The target was ribosomal protein L7Ae from Clostridium, possibly represented here by a single domain. The site lay across two helical stretches and the strand and loops between them, and the binder was a 125-residue nanobody, numbered sequentially along its chain. All structures and outcomes were computed, and none rests on a binding measurement.

Target sequence: MNNKFYNFLNITRKSGNVLIGYNKCEDAIKHGKMKLVMMTEDLSQNSKDKFTKYCYDRDITIIRDMDKEELNAYLCSKEIKIIGITDENMSNKLLDLWRTTNN

Starting nanobody: QVQLVESGGGVVQTGDSLMLSCTVSGHSSSPEVMGWFRQTPRKQREFVAAIGRFNGKTIYGNSVKGRFTVSRDNAKNMVYLRMNSLKPEDTAVYFCAVQFGVIGGDGDPEWYEYWGQGTQVTVSS

Predicted complex (target, then binder):
């Protein structure tokens, strides 16, 4: 499957617009800088519930059950469980690509 | 599989109150967001209200704010819409809808994964 979503996610990361990890994502959400959050299926349920509530309360879109192996393979990383996108235009493009890939 | 069934629609008079309900079945977990939309023949679906699972945060469309109240019962997987001070402009087919895996865009119907068949509400002048 050609995954334009993950290719663009990698471009977004290289441009400095991806935050990785629990603490950075939580801080960006609380400071109003977050535009899109993505979590893998293996993030703890307590963390999933916490971030889901944060995003819903702040009208931030969140994708909750990304495939861990796929995400980490495309980002050339080992144990990413949560990432955030801080650029509005790039987040909108990622969401459009997500709909196309997962419809 | 997943089914949403609305009930409580009908014909009422201007100024009346009405309560709609919707039952969600066929999924192993509760929906993260439960919402209501409405549609008239002349317009695209209009967002009415939504409510989140955790702290019960509610969001309302501008045309219904102050008159409608959304609530949910997580144990029964039900969402409700209490409609007060009804006007002829509220005449529409009302749909419930839910979000599970992607949360966001409460007013954007494209982010709602499952939809009911709708229930007619008609408000006479």
């Amino acid at each position: 499957m050609n995954n334009k979503f993950y290719n663009f996610l990698n471009i977004t990361r290289k441009s400095g617009n991806v935050l990785i990890g629990y603490n950075k994502c939580e801080d960006a959400i609380k400071h109003g800088k977050m535009k899109l959050v993505m979590m893998t299926e293996d993030l703890s349920q307590n963390s999933k519930d916490k971030f889901t509530k944060y995003c819903y309360d702040r009208d931030i879109t969140i994708i909750r059950d990304m495939d861990k192996e796929e995400l980490n393979a495309y980002l050339c990383s080992k144990e990413i469980k949560i990432i955030g996108i801080t650029d509005e235009n790039m987040s909108n493009k990622l969401l459009d690509l997500w709909r196309t890939t997962n419809n | 599989q997943v089914q949403l069934v609305e009930s409580g629609g009908g014909v009422v008079q201007t100024g009346d109150s009405l309560m709609l309900s919707c039952t969600v079945s066929g999924h192993s977990s509760s929906p993260e967001v439960m919402g209501w939309f409405r549609q008239t023949p002349r317009k695209q679906r209009e967002f009415v209200a939504a409510i989140g699972r955790f702290n019960g945060k509610t969001i309302y469309g501008n045309s219904v704010k102050g008159r409608f109240t959304v609530s949910r019962d997580n144990a029964k997987n039900m969402v409700y819409l209490r409609m007060n001070s009804l006007k002829p402009e509220d005449t529409a087919v009302y749909f419930c809808a839910v979000q599970f895996g992607v949360i966001g865009g409460d007013g954007d119907p494209e982010w709602y994964e499952y939809w009911g068949q709708g229930t007619q509400v008609t408000v006479s002048s």

At the start, the nanobody's CDR1 and CDR2 faced the target helix bearing Asp49, Thr52, Lys53, Tyr56 and Asp57. CDR3 ran along the target strand from Ile62 to Arg64 and reached Leu95 and Arg99 on another helix.

The first step mutated Gly101 to Asp in CDR3, and predicted affinity was essentially unchanged. Asp101 kept the backbone hydrogen bond to target Arg64 and added contact with target Asp65, but this brought two negative charges together. Gain and penalty may have cancelled, and Gly101 was retained.

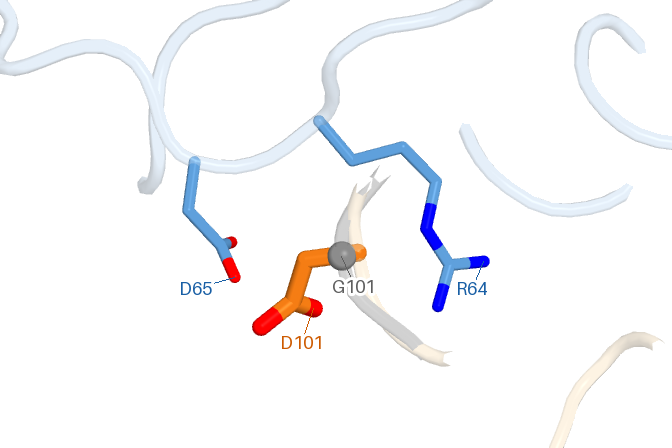
Gly101 to Asp beside target Arg64 and Asp65, with the old side chain gray, the new one orange and target residues blue. Here and below, any dashes link polar atoms that lie close in one sampled model; the discussion ignores those that don't recur across predictions.

Mutating Trp111 to Asp, farther along CDR3, sent computed binding down. The tryptophan had rested against target Leu95 and Arg99, and the variant could not be placed reliably. Although aspartate can pair with arginine, it probably could not replace a broad ring covering nonpolar surface.

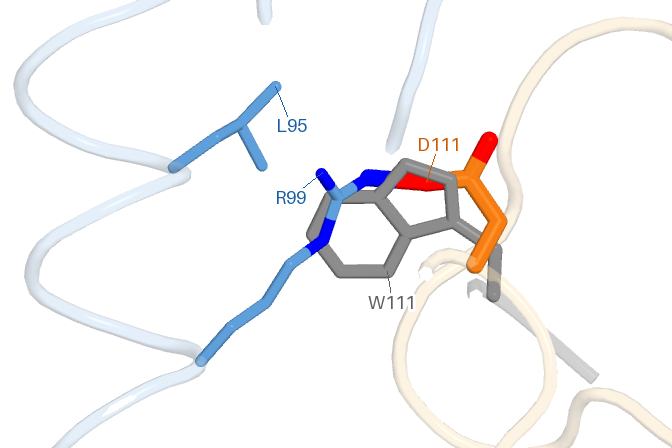
Trp111 to Asp, with target Leu95 and Arg99.

With Ile103 to Leu, predicted affinity was lower. In the middle of the CDR3 contact, isoleucine had touched target Tyr56, Ile62 and Arg64. Leucine kept the backbone hydrogen bond and contact with Ile62 but lost the other two. The residues are the same size, so the position of the branch was the likely difference.

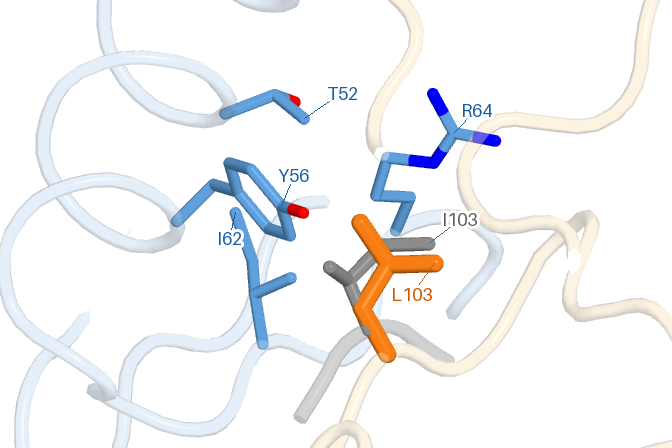
Ile103 to Leu among target Thr52, Tyr56, Ile62 and Arg64.

Computed binding also went down for Ile51 to Leu in CDR2. Either residue only grazed target Tyr56, so direct contact did not explain the result. Nearby, binder Asn55 lost contact with target Lys53 and binder Lys57 lost a hydrogen bond, but both losses had also accompanied the neutral Asp101 mutation.

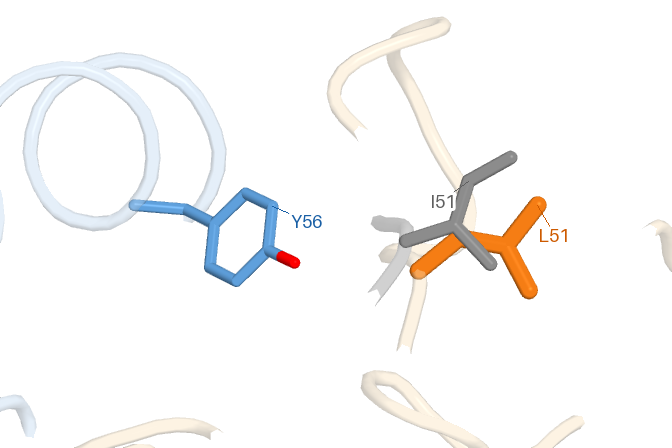
Ile51 to Leu near target Tyr56.

Asn55 to Tyr, also in CDR2, gave lower predicted affinity. The asparagine had lain against target Lys53 and hydrogen-bonded to target Asp57. No dependable model of the variant complex emerged, though a long aromatic side chain would plausibly struggle to reproduce that short polar link.

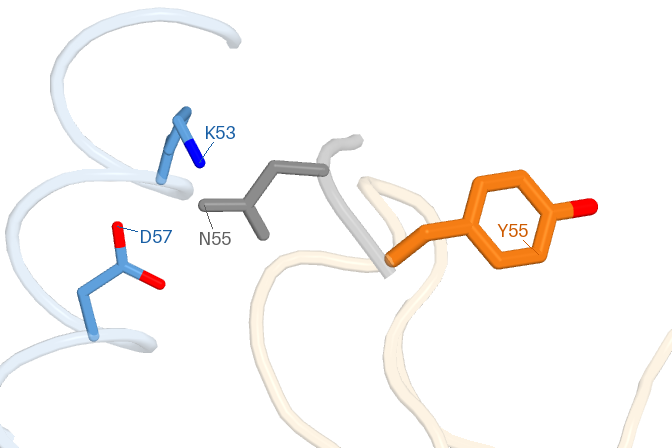
Asn55 to Tyr, with target Lys53 and Asp57.

The next step took Gly52 to Leu, and computed binding went down sharply. The backbone of this CDR2 glycine had formed a hydrogen bond with target Tyr56. The variant's binding geometry was uncertain, but so close an approach probably left little room for a side chain.

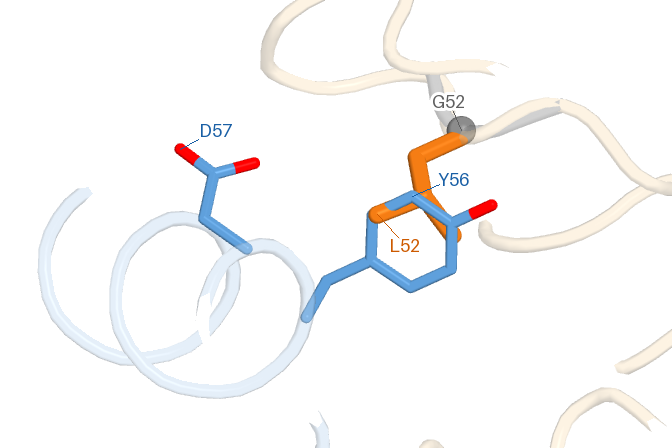
Gly52 to Leu laid onto the earlier design's pose, with target Tyr56 and Asp57.

For Ile103 to Val, predicted affinity was higher. Valine held the contacts with target Tyr56 and Ile62 and the backbone hydrogen bond to Ile62, giving up only the contact with Arg64. Unlike leucine, it shares isoleucine's branch at the beta carbon, which suits an extended backbone. No new contact accounted for the gain, though the smaller group may have fitted more easily. This became the working design.

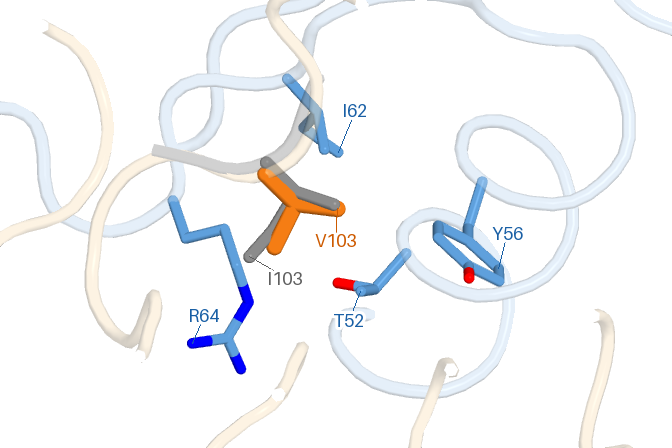
Ile103 to Val among target Thr52, Tyr56, Ile62 and Arg64.

Phe54 to Ile in CDR2 brought computed binding down. In the working design the ring lay against target Asp49, whereas isoleucine touched Asp49, Thr52 and Lys53. Meanwhile, a salt bridge from binder Lys57 to target Asp59 disappeared. Touching more residues did not help, perhaps because a flat ring sat better on this helix.

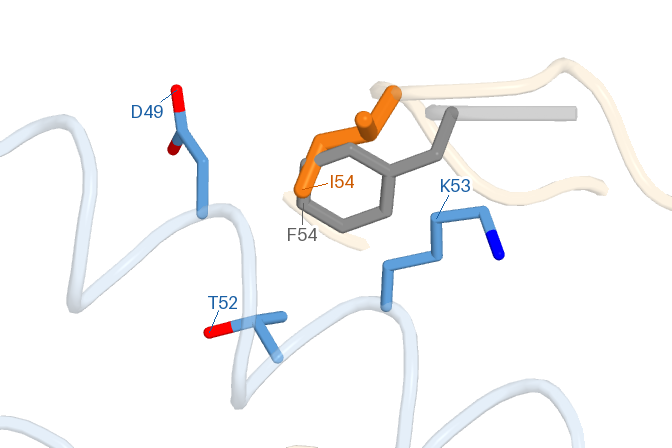
Phe54 to Ile, with target Asp49, Thr52 and Lys53.

After Val103 to Thr, predicted affinity was far lower. Threonine has nearly the shape of valine but puts a hydroxyl in place of a methyl, in a spot flanked by target Tyr56 and Ile62. The complex could not be modelled with confidence, so the cost of burying a polar group there remained an inference.

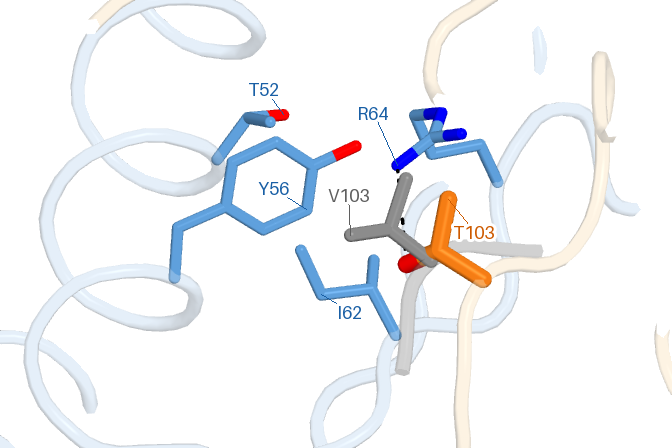
Val103 to Thr among target Thr52, Tyr56, Ile62 and Arg64.

Glu32 to Asp in CDR1 drove computed binding far down. The glutamate had lain along target Arg64 and formed a salt bridge with it, despite the like charge of target Asp49 nearby. The variant had no trustworthy placement. Since the charge was preserved, the shorter side chain may have been unable to reach the arginine.

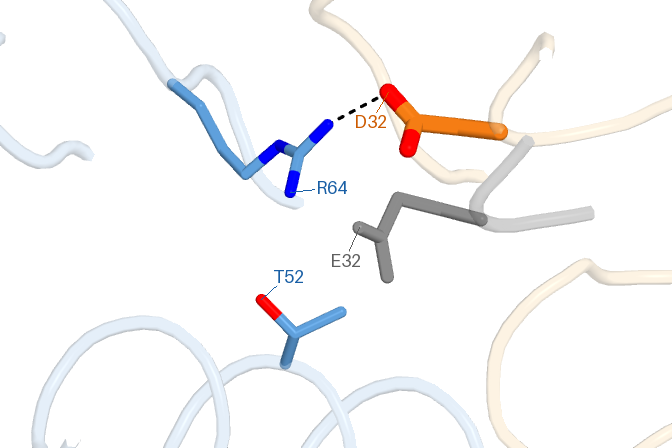
Glu32 to Asp, with target Thr52 and Arg64.

Two CDR3 mutations, Asp106 to Arg and Asp108 to Tyr, together left predicted affinity about level. Arg106 replaced an unfavorable pairing of like charges with contact to target Asp59, and it touched target Tyr56 and hydrogen-bonded to its backbone. Tyr108 found no lasting partner, where aspartate had skimmed target Arg99. However, binder Lys57 lost its salt bridge to Asp59 and binder Ile59 left Tyr56, so the pair may merely have traded contacts. Neither was kept.

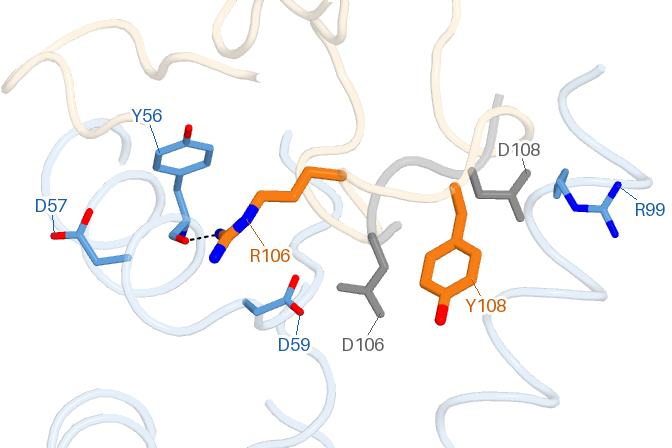
Asp106 to Arg and Asp108 to Tyr, with target Tyr56, Asp57, Asp59 and Arg99.

When Gly52 to Leu was combined with Ile59 to Leu, computed binding went down steeply. Leu52 pressed against target Tyr56 in place of the backbone hydrogen bond, while Leu59 and binder Val33 drew away from that ring. Leu52 had been very damaging alone and was the likelier cause, leaving the effect of Leu59 unresolved.

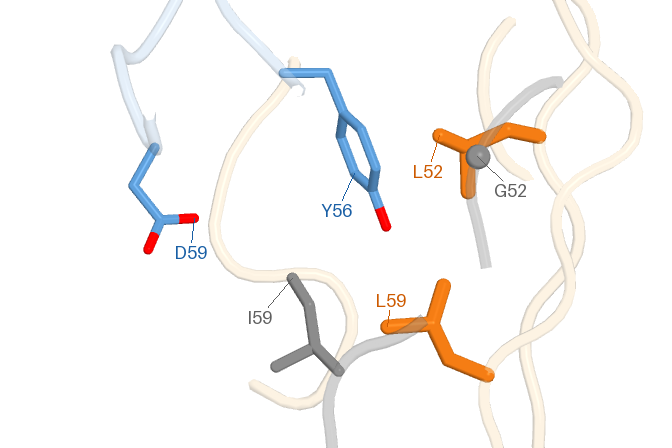
Gly52 to Leu and Ile59 to Leu, with target Tyr56 and Asp59.

Gly104 to Ser in CDR3 gave higher predicted affinity. Glycine had hardly reached target Thr61, whereas serine sat against it and formed a hydrogen bond, a natural match between small polar residues. Binder Val103 also gained contact with target Thr52, and binder Asp106 no longer lay close to the like charge of target Asp59. Ser104 joined Val103 in the working design.

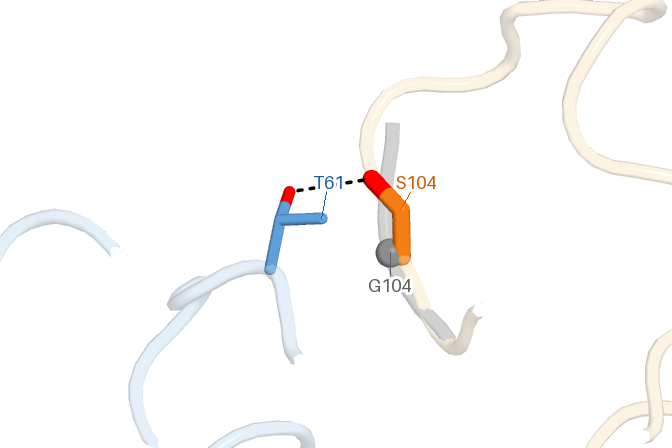
Gly104 to Ser beside target Thr61.

The following step paired Gly52 to Thr with Gly101 to Gln, and predicted affinity was lower. Gln101 kept its backbone link to target Arg64, added hydrogen bonds to the backbone of Arg64 and Asp65, and touched Ile63, Arg64 and Trp98. Thr52 on the binder met target Tyr56 but lost the glycine's hydrogen bond. Disruption in CDR2 may have outweighed the CDR3 contacts, though this step alone could not separate them.

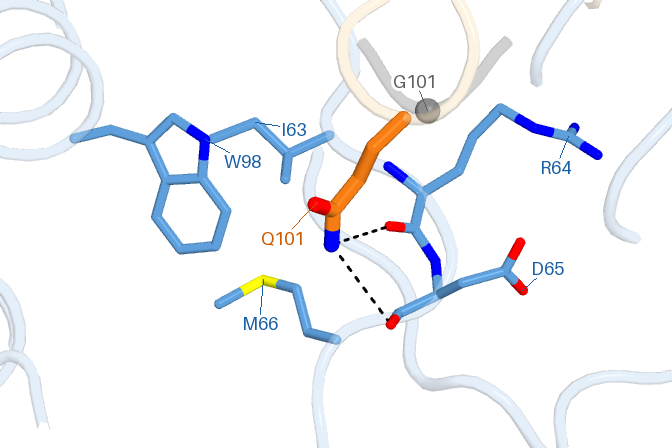
Gly101 to Gln, one of the two mutations, with target Ile63, Arg64, Asp65, Met66 and Trp98.

Phe54 to Ile was tried again, now with Ser104 present, and computed binding went down. Isoleucine added target Thr52 to the ring's contacts with Asp49 and Lys53, but binder Glu32 lost its own contact with Thr52. The salt bridge from binder Lys57 to target Asp59 vanished once more, suggesting that the branched side chain unsettled its neighbors.

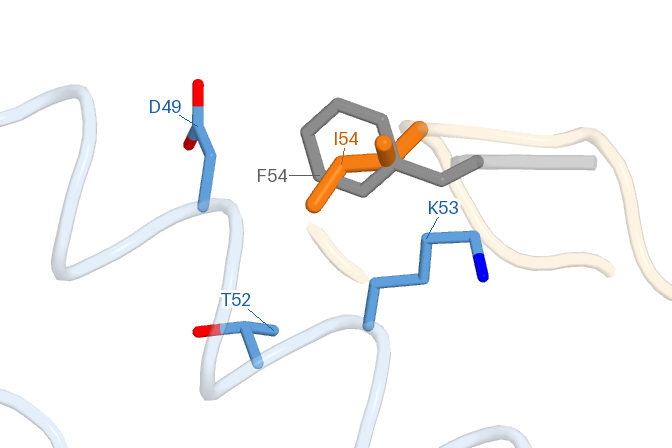
Phe54 to Ile in the Ser104 design, with target Asp49, Thr52 and Lys53.

Phe100 to Trp made no appreciable difference to predicted affinity. This CDR3 position hydrogen-bonded to target Arg64 through its backbone, which either residue could do, and the larger ring added no contact. Phe100 stayed.

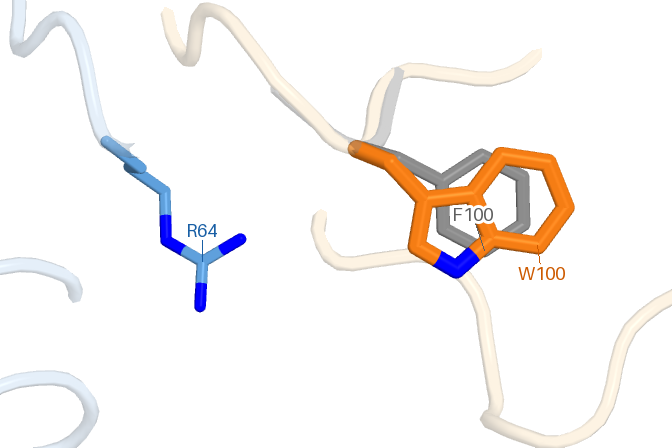
Phe100 to Trp near target Arg64.

With Gly52 to Thr on its own, predicted affinity was much lower. Side-chain contact again replaced the backbone hydrogen bond to target Tyr56, and binder Val33 and Lys57 each lost an interaction with that residue. Even a modest side chain seemed to crowd the tyrosine. The loss had been milder with Gln101 present, which hinted that glutamine had offset part of it.

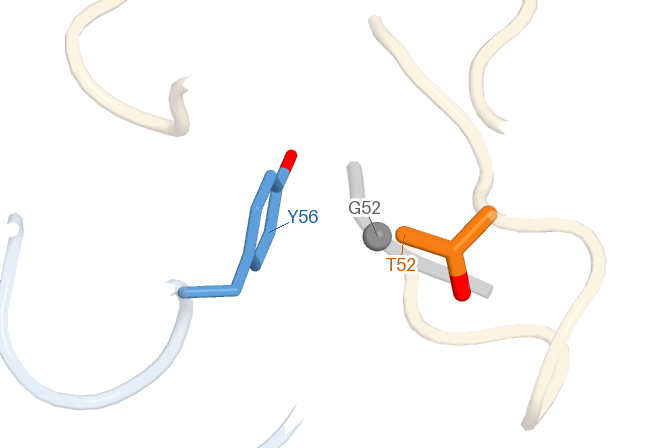
Gly52 to Thr beside target Tyr56.

Computed binding went up when Ile59 to Val was paired with Gly101 to Gln. In CDR2, the shorter Val59 kept only a glancing contact with target Tyr56. Gln101 lay against target Arg64, preserved the backbone pairing and added hydrogen bonds to the backbone of Arg64 and Asp65, while binder Val102 gained contact with target Trp98. A neutral amide can donate such bonds without the repulsion that Asp101 met. The contacts pointed toward Gln101, but neither mutation was tested alone, and both were carried forward.

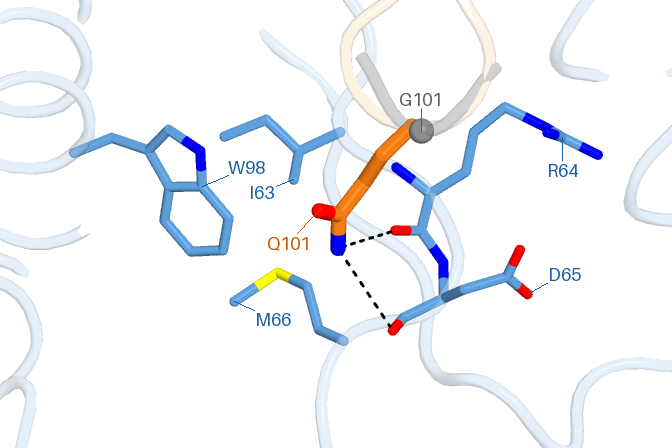
Gly101 to Gln in the Val59 variant, with target Ile63, Arg64, Asp65, Met66 and Trp98.

That design was the best overall, carrying Ile59 to Val, Gly101 to Gln, Ile103 to Val and Gly104 to Ser. Its predicted affinity was far higher than that of the starting nanobody, and its interface was modelled with confidence.

Final nanobody: QVQLVESGGGVVQTGDSLMLSCTVSGHSSSPEVMGWFRQTPRKQREFVAAIGRFNGKTVYGNSVKGRFTVSRDNAKNMVYLRMNSLKPEDTAVYFCAVQFQVVSGDGDPEWYEYWGQGTQVTVSS

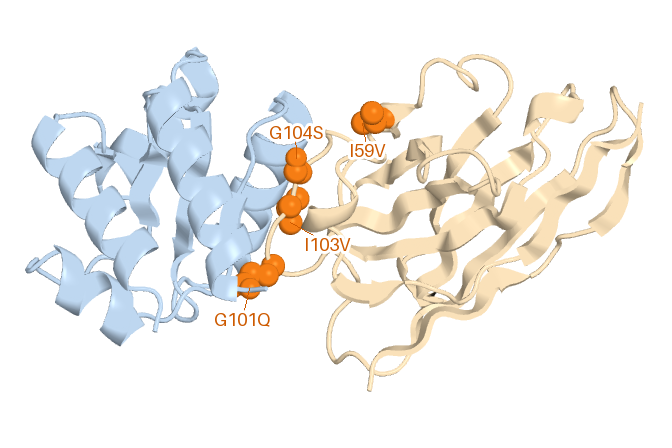
The whole final complex, with the target pale blue, the binder pale orange and side chains that differ from the start as orange spheres.

For this target, the predictions favored a CDR3 that paired its backbone with target Ile62 and Arg64 and placed a small, nonpolar, beta-branched valine at binder position 103, against target Thr52, Tyr56 and Ile62. On either side they favored polar groups with partners: serine at 104 for target Thr61 and, less certainly, glutamine at 101 for the backbone of target Arg64 and Asp65. Elsewhere they favored glycine at binder position 52 beside target Tyr56, the reach of glutamate at 32 toward target Arg64, asparagine at 55 for target Asp57, and aromatic rings at 54 and 111, the latter covering target Leu95 and Arg99.

The changes to avoid, by the same predictions, were added bulk at binder position 52, leucine or a hydroxyl at 103, a shorter acid at 32, leucine at 51, isoleucine at 54, tyrosine at 55 and aspartate at 111. Extra contacts alone did not assure higher predicted affinity, and the gains came while the close fit around target Tyr56 and the backbone pairing along the strand were preserved.